A minibinder against a bacterial transcriptional repressor, one mutation at a time

Target, a transcriptional repressor from Actinomycetota (the sequence may be only one domain of it): MSIDEVLRAQDFRVTRARTLVWQVLDEAQSHLSAADILQRVHDYDESINSSSVYRALSLFAELELVRETRQGELSTWEPAHDDAVIHLRCELCDITIHFDAPTVNNLRKQVGNITNFTPTSIDVRISGVCESCSSAT

Starting binder, a 66-residue minibinder: MSVAERIFATFSRLLERASRQGLSDAASPLFRLFVSALKRAGVPRRERRREIREFVRLAMRLERAQ

In silico complex, binder last:
């Protein structure tokens, strides 16, 4: 199933910038900055400018197909696989690992039970040391 | 269960089955049928967009869970 089909189903124009930005995000195994995305998009088509990349990211975020993670002044993007994802960041090698956990669903339920608040997204960030770095020490 | 939820449940089960059988090419036709079913059932646009988003997210998860 392609992003082109998804865009058309929601009455949005299919553009090369949108197709390539999605392809880059879908191929990545980690969060990407806008600069990373632009560089990888340029591997396919150097004519795509940065404003087109930002507009595509903005559209995908509006459709809730991507998630922006902000750490200080740096933003990174990833496909929004789940409403509730745990992001593990290694403090030594800076790898980001995604972990789908029933625990985040329990957190969602607890918030709904305690308050009149319905979460639409939960972003859990945990810093630590990955297996590779831990084994090396 | 709303009509949209019943349609989603039906097509999500089909998508999950196709994924378990290694039929990766089935996602596109299932998606088209799913969207068509929502429209024919008169599901409002806001609810349709929500259901489409959830189907796409499911498809992405199944693709990565090889």
């Amino acid at each position: 199933m392609s992003i082109d089909e998804v865009l058309r189903a929601q009455d949005f124009r299919v553009t090369r910038a949108r197709t390539l930005v999605w392809q880059v995000l879908d191929e990545a195994q980690s969060h990407l900055s806008a600069a990373d995305i632009l560089q990888r998009v340029h591997d396919y088509d150097e004519s795509i400018n940065s404003s087109s990349v930002y507009r595509a990211l903005s559209l995908f975020a509006e459709l809730e197909l991507v998630r922006e993670t902000r750490q200080g002044e740096l933003s990174t993007w990833e496909p929004a696989h789940d409403d509730a994802v745990i992001h593990l960041r290694c403090e030594l090698c800076d790898i980001t690992i995604h972990f789908d956990a029933p625990t985040v669903n329990n957190l969602r339920k607890q918030v709904g039970n305690i308050t009149n608040f319905t979460p639409t997204s939960i972003d859990v960030r945990i810093s630590g040391v990955c297996e590779s770095c831990s084994s090396a020490t | 269960m709303s009509v949209a939820e019943r349609i989603f449940a039906t097509f999500s089960r089909l998508l999950e089955r196709a994924s378990r059988q290694g039929l990766s090419d089935a996602a596109s036709p299932l998606f088209r049928l799913f969207v068509s079913a929502l429209k024919r059932a008169g599901v409002p646009r806001r609810e349709r967009r929500r259901e489409i988003r959830e189907f796409v997210r499911l498809a992405m998860r199944l693709e990565r869970a090889q």

The binder is a small helical protein, and it meets the target mainly through its second and third helices. The target offers a mixed surface. One part is greasy, formed by M1, V6, A9 and W22. Around it lie polar and acidic groups: E5, Q10, D11, E64, H81 and D82. In the starting pose, binder F31 sits against target M1, E5, V6 and A9, while R32 forms a salt bridge with E5. On the third helix, V56 rests on M1, V6 and L65, and M60 touches W22 and H81. Arginines 53, 57, 61 and 64 reach the acidic groups and exposed backbone nearby.

No binding was measured for anything described here: the structures and the effects of the mutations are all computed predictions. Each candidate is compared with the parent sequence, meaning the design carried forward at that point.

The first candidate carries R53M and V56A, both on the third helix. Together they are predicted to destabilize the complex strongly, so the starting design remains the parent sequence. R53 had a salt bridge with target E64, and V56 lay against M1, V6 and L65. The model gives no reliable pose for the double mutant, so its new contacts can't be read. Methionine carries no charge to pair with E64, which may contribute, but the two mutations are not separated.

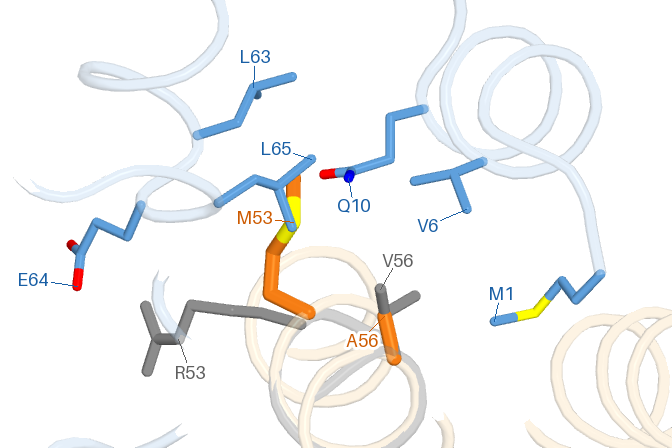
R53M and V56A, laid onto the earlier pose, near target residues M1, V6, Q10, L63, E64 and L65; the old side chains are gray, the new ones orange and the target's blue. Dashes in these pictures mark polar contacts in a single prediction; the text counts only contacts that most of the models share.

The next candidate changes two arginines further along the same helix, R57K and R61T. Predicted binding is essentially unchanged, and the parent sequence stays. R57 had hydrogen-bonded to the backbone of E64 and A80, and R61 had paired with D82. Now K57 lies against D82 and T61 against D83. The pose moves, bringing new salt bridges from binder R45 to target D11 and from R64 to D100. These may offset what is lost, since they also join opposite charges.

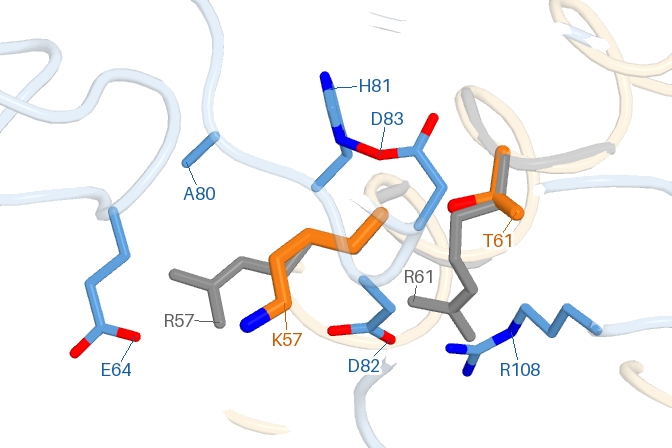
R57K and R61T beside target residues E64, A80, H81, D82, D83 and R108, with the old binder laid onto the new pose.

V35Y, on the second helix, is tested alone. It is predicted to weaken binding, and the parent sequence is kept. V35 makes a small hydrophobic contact with target A9. For tyrosine the model yields no pose to trust, so any new contact is unknown. A likely reason is size: the ring is much bulkier than valine and may not fit where a small side chain did.

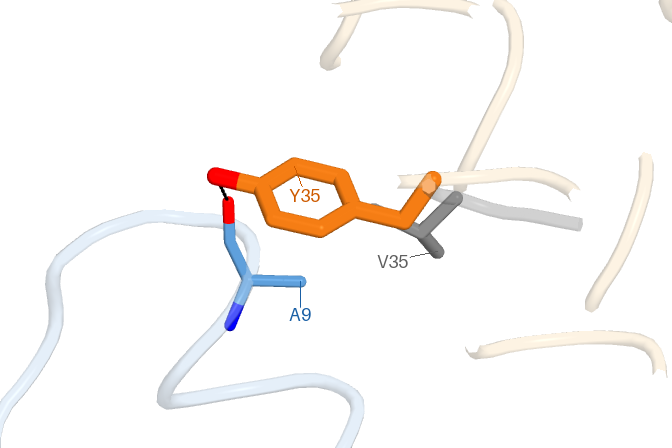
V35Y next to target residue A9.

M60F, another single mutation, falls near the end of the third helix. It is predicted to stabilize the complex, and it becomes part of the parent sequence. M60 touched W22 and H81; F60 instead lies against M1, V6 and W22. The pose shifts too, with R45 gaining a salt bridge to D11 and V35 losing its contact with A9. An aromatic ring plausibly suits this greasy patch, which includes a tryptophan.

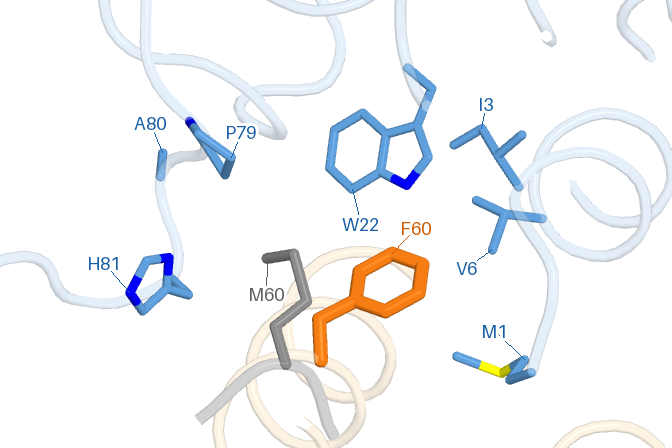
M60F among target residues M1, I3, V6, W22, P79, A80 and H81.

R32N and F60L come as a pair, one on each of the two contacting helices. They are predicted to weaken binding, and the parent sequence stands. N32 keeps a hydrogen bond to E5 but, being uncharged, gives up the salt bridge that R32 made. L60 touches W22 and H81 and leaves M1 and V6. S28 and V35 regain contacts with M1 and A9, evidently without making up the difference. Either loss could matter, and the pair doesn't show which.

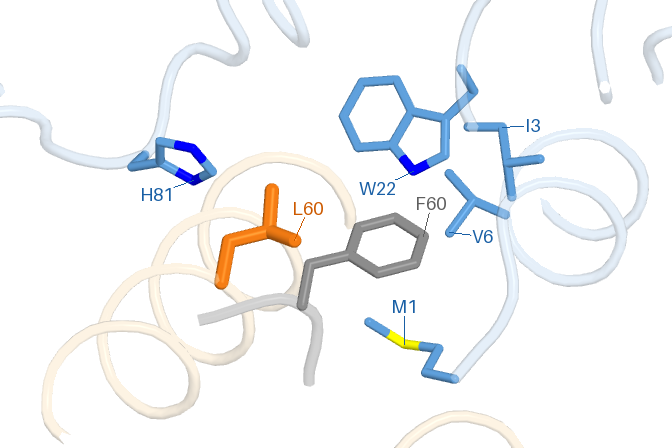
F60L with target residues M1, I3, V6, W22 and H81.

R57E is combined with E63Q. This pair, too, is predicted to destabilize the complex, and it is not carried forward. In the parent sequence R57 has a salt bridge with E64 and a hydrogen bond to the backbone of A80; E57 has neither and rests on H81. Position 63 hardly meets the target, brushing M1 before and after. The pose also loses the R45 salt bridge to D11 and the contact between F60 and V6. Placing a negative charge near acidic E64 is a probable cause.

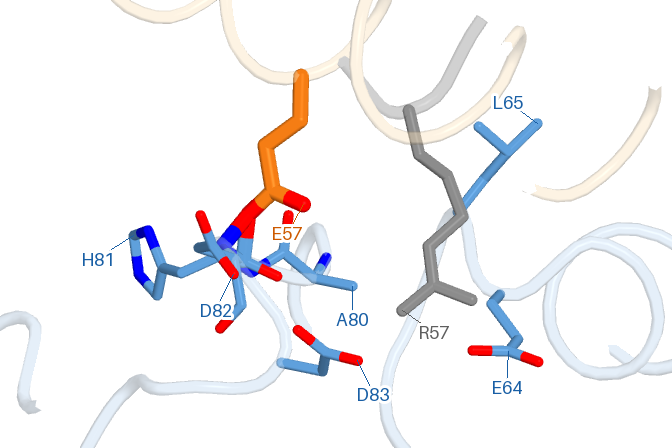
R57E near target residues E64, L65, A80, H81, D82 and D83.

Next come R49D and V56A, one turn or two apart on the third helix. The pair is predicted to strengthen binding by a large margin, and both mutations enter the parent sequence. R49 had touched F12, whereas D49 lies against Q10. A56, smaller than valine, keeps V6 but loses M1 and L65. Elsewhere R45 hydrogen-bonds to the backbone of Q10, I52 reaches A9, and R53 trades its salt bridge with E64 for a hydrogen bond to Q10. The new pose may simply seat the helix better around Q10, but the contacts don't say which mutation is responsible.

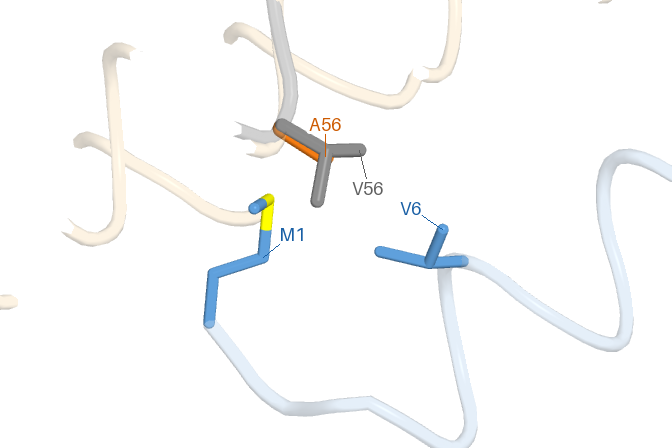
V56A facing target residues M1 and V6, with the old binder laid onto the new pose.

E16R, on the first helix, is paired with R45K, at the start of the third. They are predicted to stabilize the complex further, and both are carried forward. E16 only grazed T120, and R16 has no lasting contact with the target. K45 retains both interactions of R45, a hydrogen bond to the backbone of Q10 and a salt bridge with D11, as its positive charge allows. The contacts therefore leave the gain unexplained.

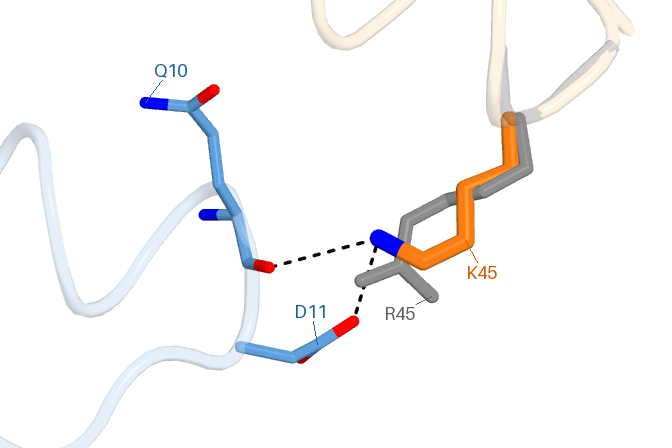
R45K beside target residues Q10 and D11, with the old binder laid onto the new pose.

M1P and L23R both alter binder positions that don't touch the target: the first residue and the loop between the first two helices. The pair is predicted to weaken binding severely, and the parent sequence is retained. No dependable pose emerges, and the earlier contacts offer no explanation. Damage to the binder's own fold is possible, since L23R replaces a greasy side chain with a charged one.

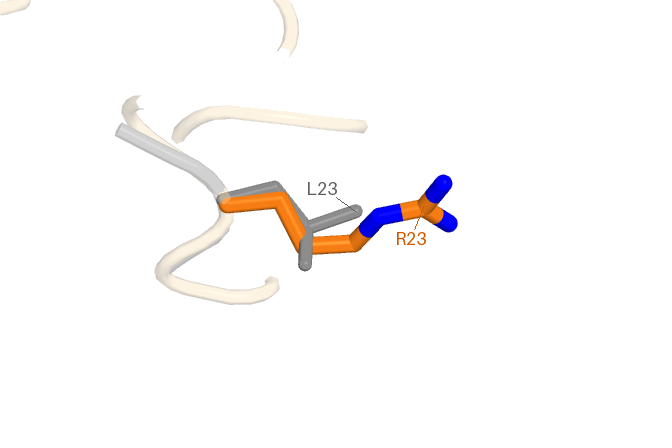
L23R, laid onto the earlier pose, where no target residue is close enough to be drawn.

R16T is joined by R64Y, near the end of the third helix. This candidate is predicted to destabilize the complex strongly and is set aside. R16 has no steady target contact, but R64 hydrogen-bonds to the backbone of D26 and A28 and lies against H81. The model can't place the mutant reliably. Uncharged tyrosine may be unable to replace arginine's interactions here, though R16T has not been ruled out.

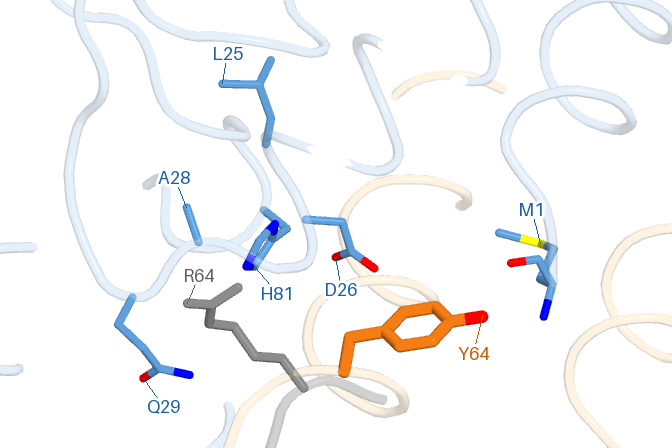
R64Y, laid onto the earlier pose, near target residues M1, L25, D26, A28, Q29 and H81.

R16K follows on its own. Its predicted effect on binding is close to nil, and the parent sequence is unchanged. Neither side chain holds a target contact, and both are positively charged, so a quiet result is reasonable. Binder E63 does gain a hydrogen bond to the backbone of M1, with no visible benefit.

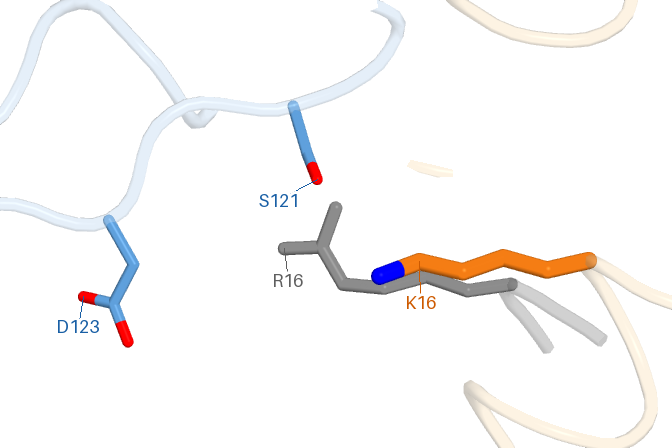
R16K in the region of target residues S121 and D123.

A56K and F60K place two lysines on the face of the third helix that meets the greasy patch. They are predicted to weaken binding drastically, and neither is kept. A56 lies against V6, and F60 covers M1, S2, I3, V6 and W22. No trustworthy pose is found for the double mutant. Putting charge against hydrophobic residues is the natural suspect, though the two lysines can't be judged separately.

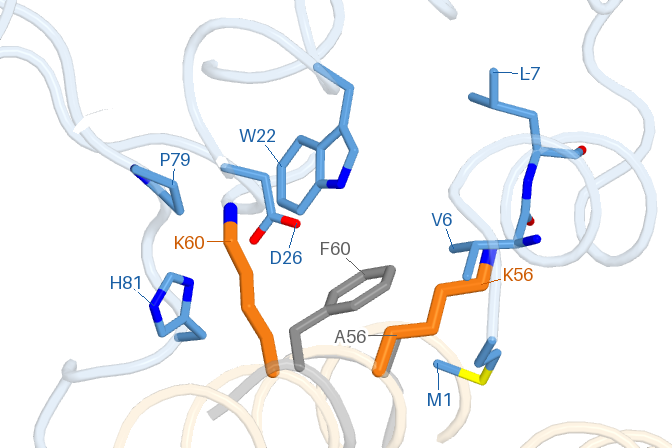
A56K and F60K, laid onto the earlier pose, around target residues M1, V6, L7, W22, D26, P79 and H81.

L15V is a single mutation on the first helix, away from the target. Binding is predicted to stay about the same, and the parent sequence remains. Leucine and valine are both hydrophobic, and neither touches the target here, so little change is expected.

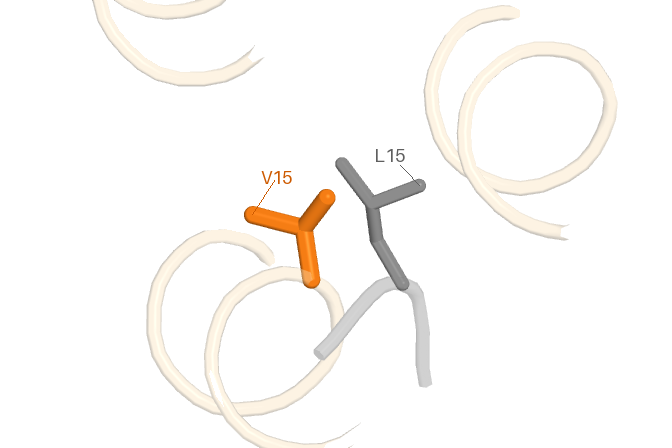
L15V, with no target residue close enough to be drawn.

R16T returns, this time with F60V. The complex is predicted to be strongly destabilized, and the parent sequence holds. F60 spans M1, S2, I3, V6 and W22; valine is also hydrophobic, but smaller and without a ring, so it probably covers less of that patch. The pose is again unreliable, and R16T may share the blame.

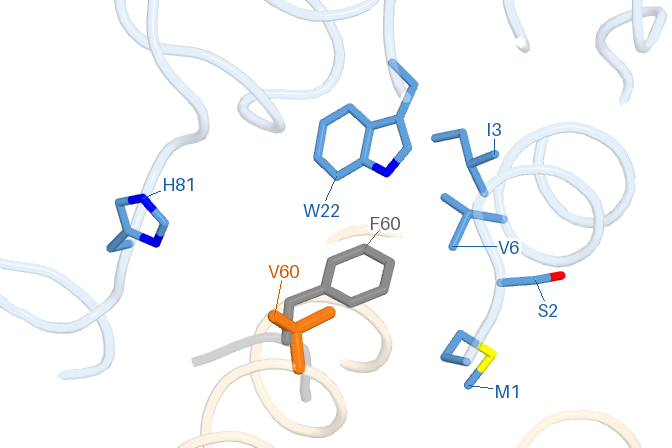
F60V among target residues M1, S2, I3, V6, W22 and H81.

K45R is combined with R64S. The pair is predicted to weaken binding greatly, and it is rejected. An arginine at 45 made the same contacts with Q10 and D11 in an earlier parent sequence, so that change looks the milder one. Serine is short and uncharged, and likely can't supply what R64 gives to the backbone of D26 and A28 and to H81. With no firm pose, this stays an inference.

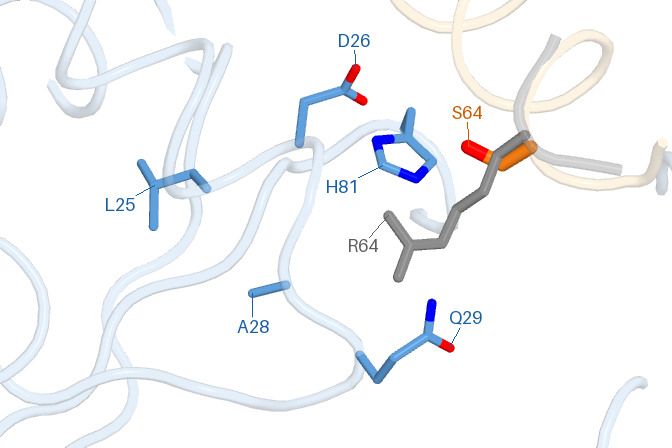
R64S, laid onto the earlier pose, near target residues L25, D26, A28, Q29 and H81.

E5T, on the first helix, is made alone. It leaves predicted binding nearly unchanged, and the parent sequence is kept. Neither residue holds a contact with the target. R57 loses its contact with A80, which seems to cost little.

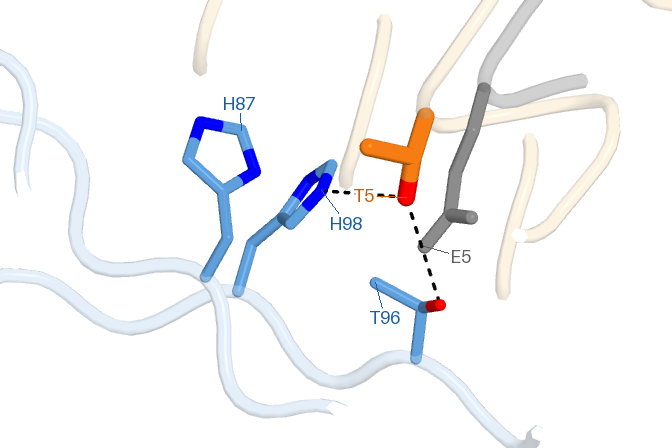
E5T in the region of target residues H87, T96 and H98.

The best design overall is therefore the parent sequence reached with E16R and R45K, which also contains M60F, R49D and V56A. Its predicted binding is far stronger than the starting design's: MSVAERIFATFSRLLRRASRQGLSDAASPLFRLFVSALKRAGVPKRERDREIREFARLAFRLERAQ

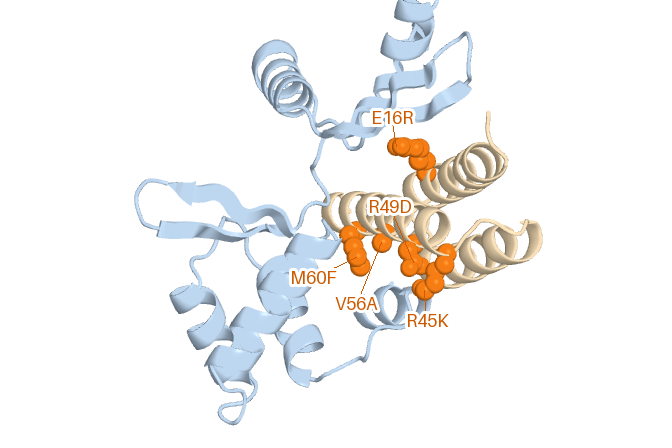
The whole final complex, with the target pale blue, the binder pale orange and the side chains that differ from the start shown as orange spheres.

For this target, the predictions favor a binder whose third helix sets a greasy center between polar ends. Position 60 wants a large aromatic: phenylalanine alone improves on methionine, while leucine, valine and lysine all appear in weaker pairs. Beside it, position 56 seems to want something small, with alanine present in the best design and lysine in a failed pair. On the second helix, F31 covers M1, V6 and A9, and position 35 should stay small, since tyrosine alone weakens binding.

The surrounding positions call for charge and hydrogen bonding. Position 45 needs a positive side chain for D11 and the backbone of Q10, and either lysine or arginine can serve. Arginine looks valuable at 64, where tyrosine and serine each sit in a failed pair. Position 57 should remain positive: lysine is tolerated alongside R61T, while glutamate accompanies a loss. Arginine at 53 and aspartate at 49 both belong to the best design, but neither has been isolated. S28 and R32 answer E5.

What to avoid is charge against the greasy patch, negative charge near E64, and bulk against A9. Positions 5, 15 and 16 tolerate the single changes tried, though distance from the target is no guarantee of safety, as the pair M1P and L23R warns.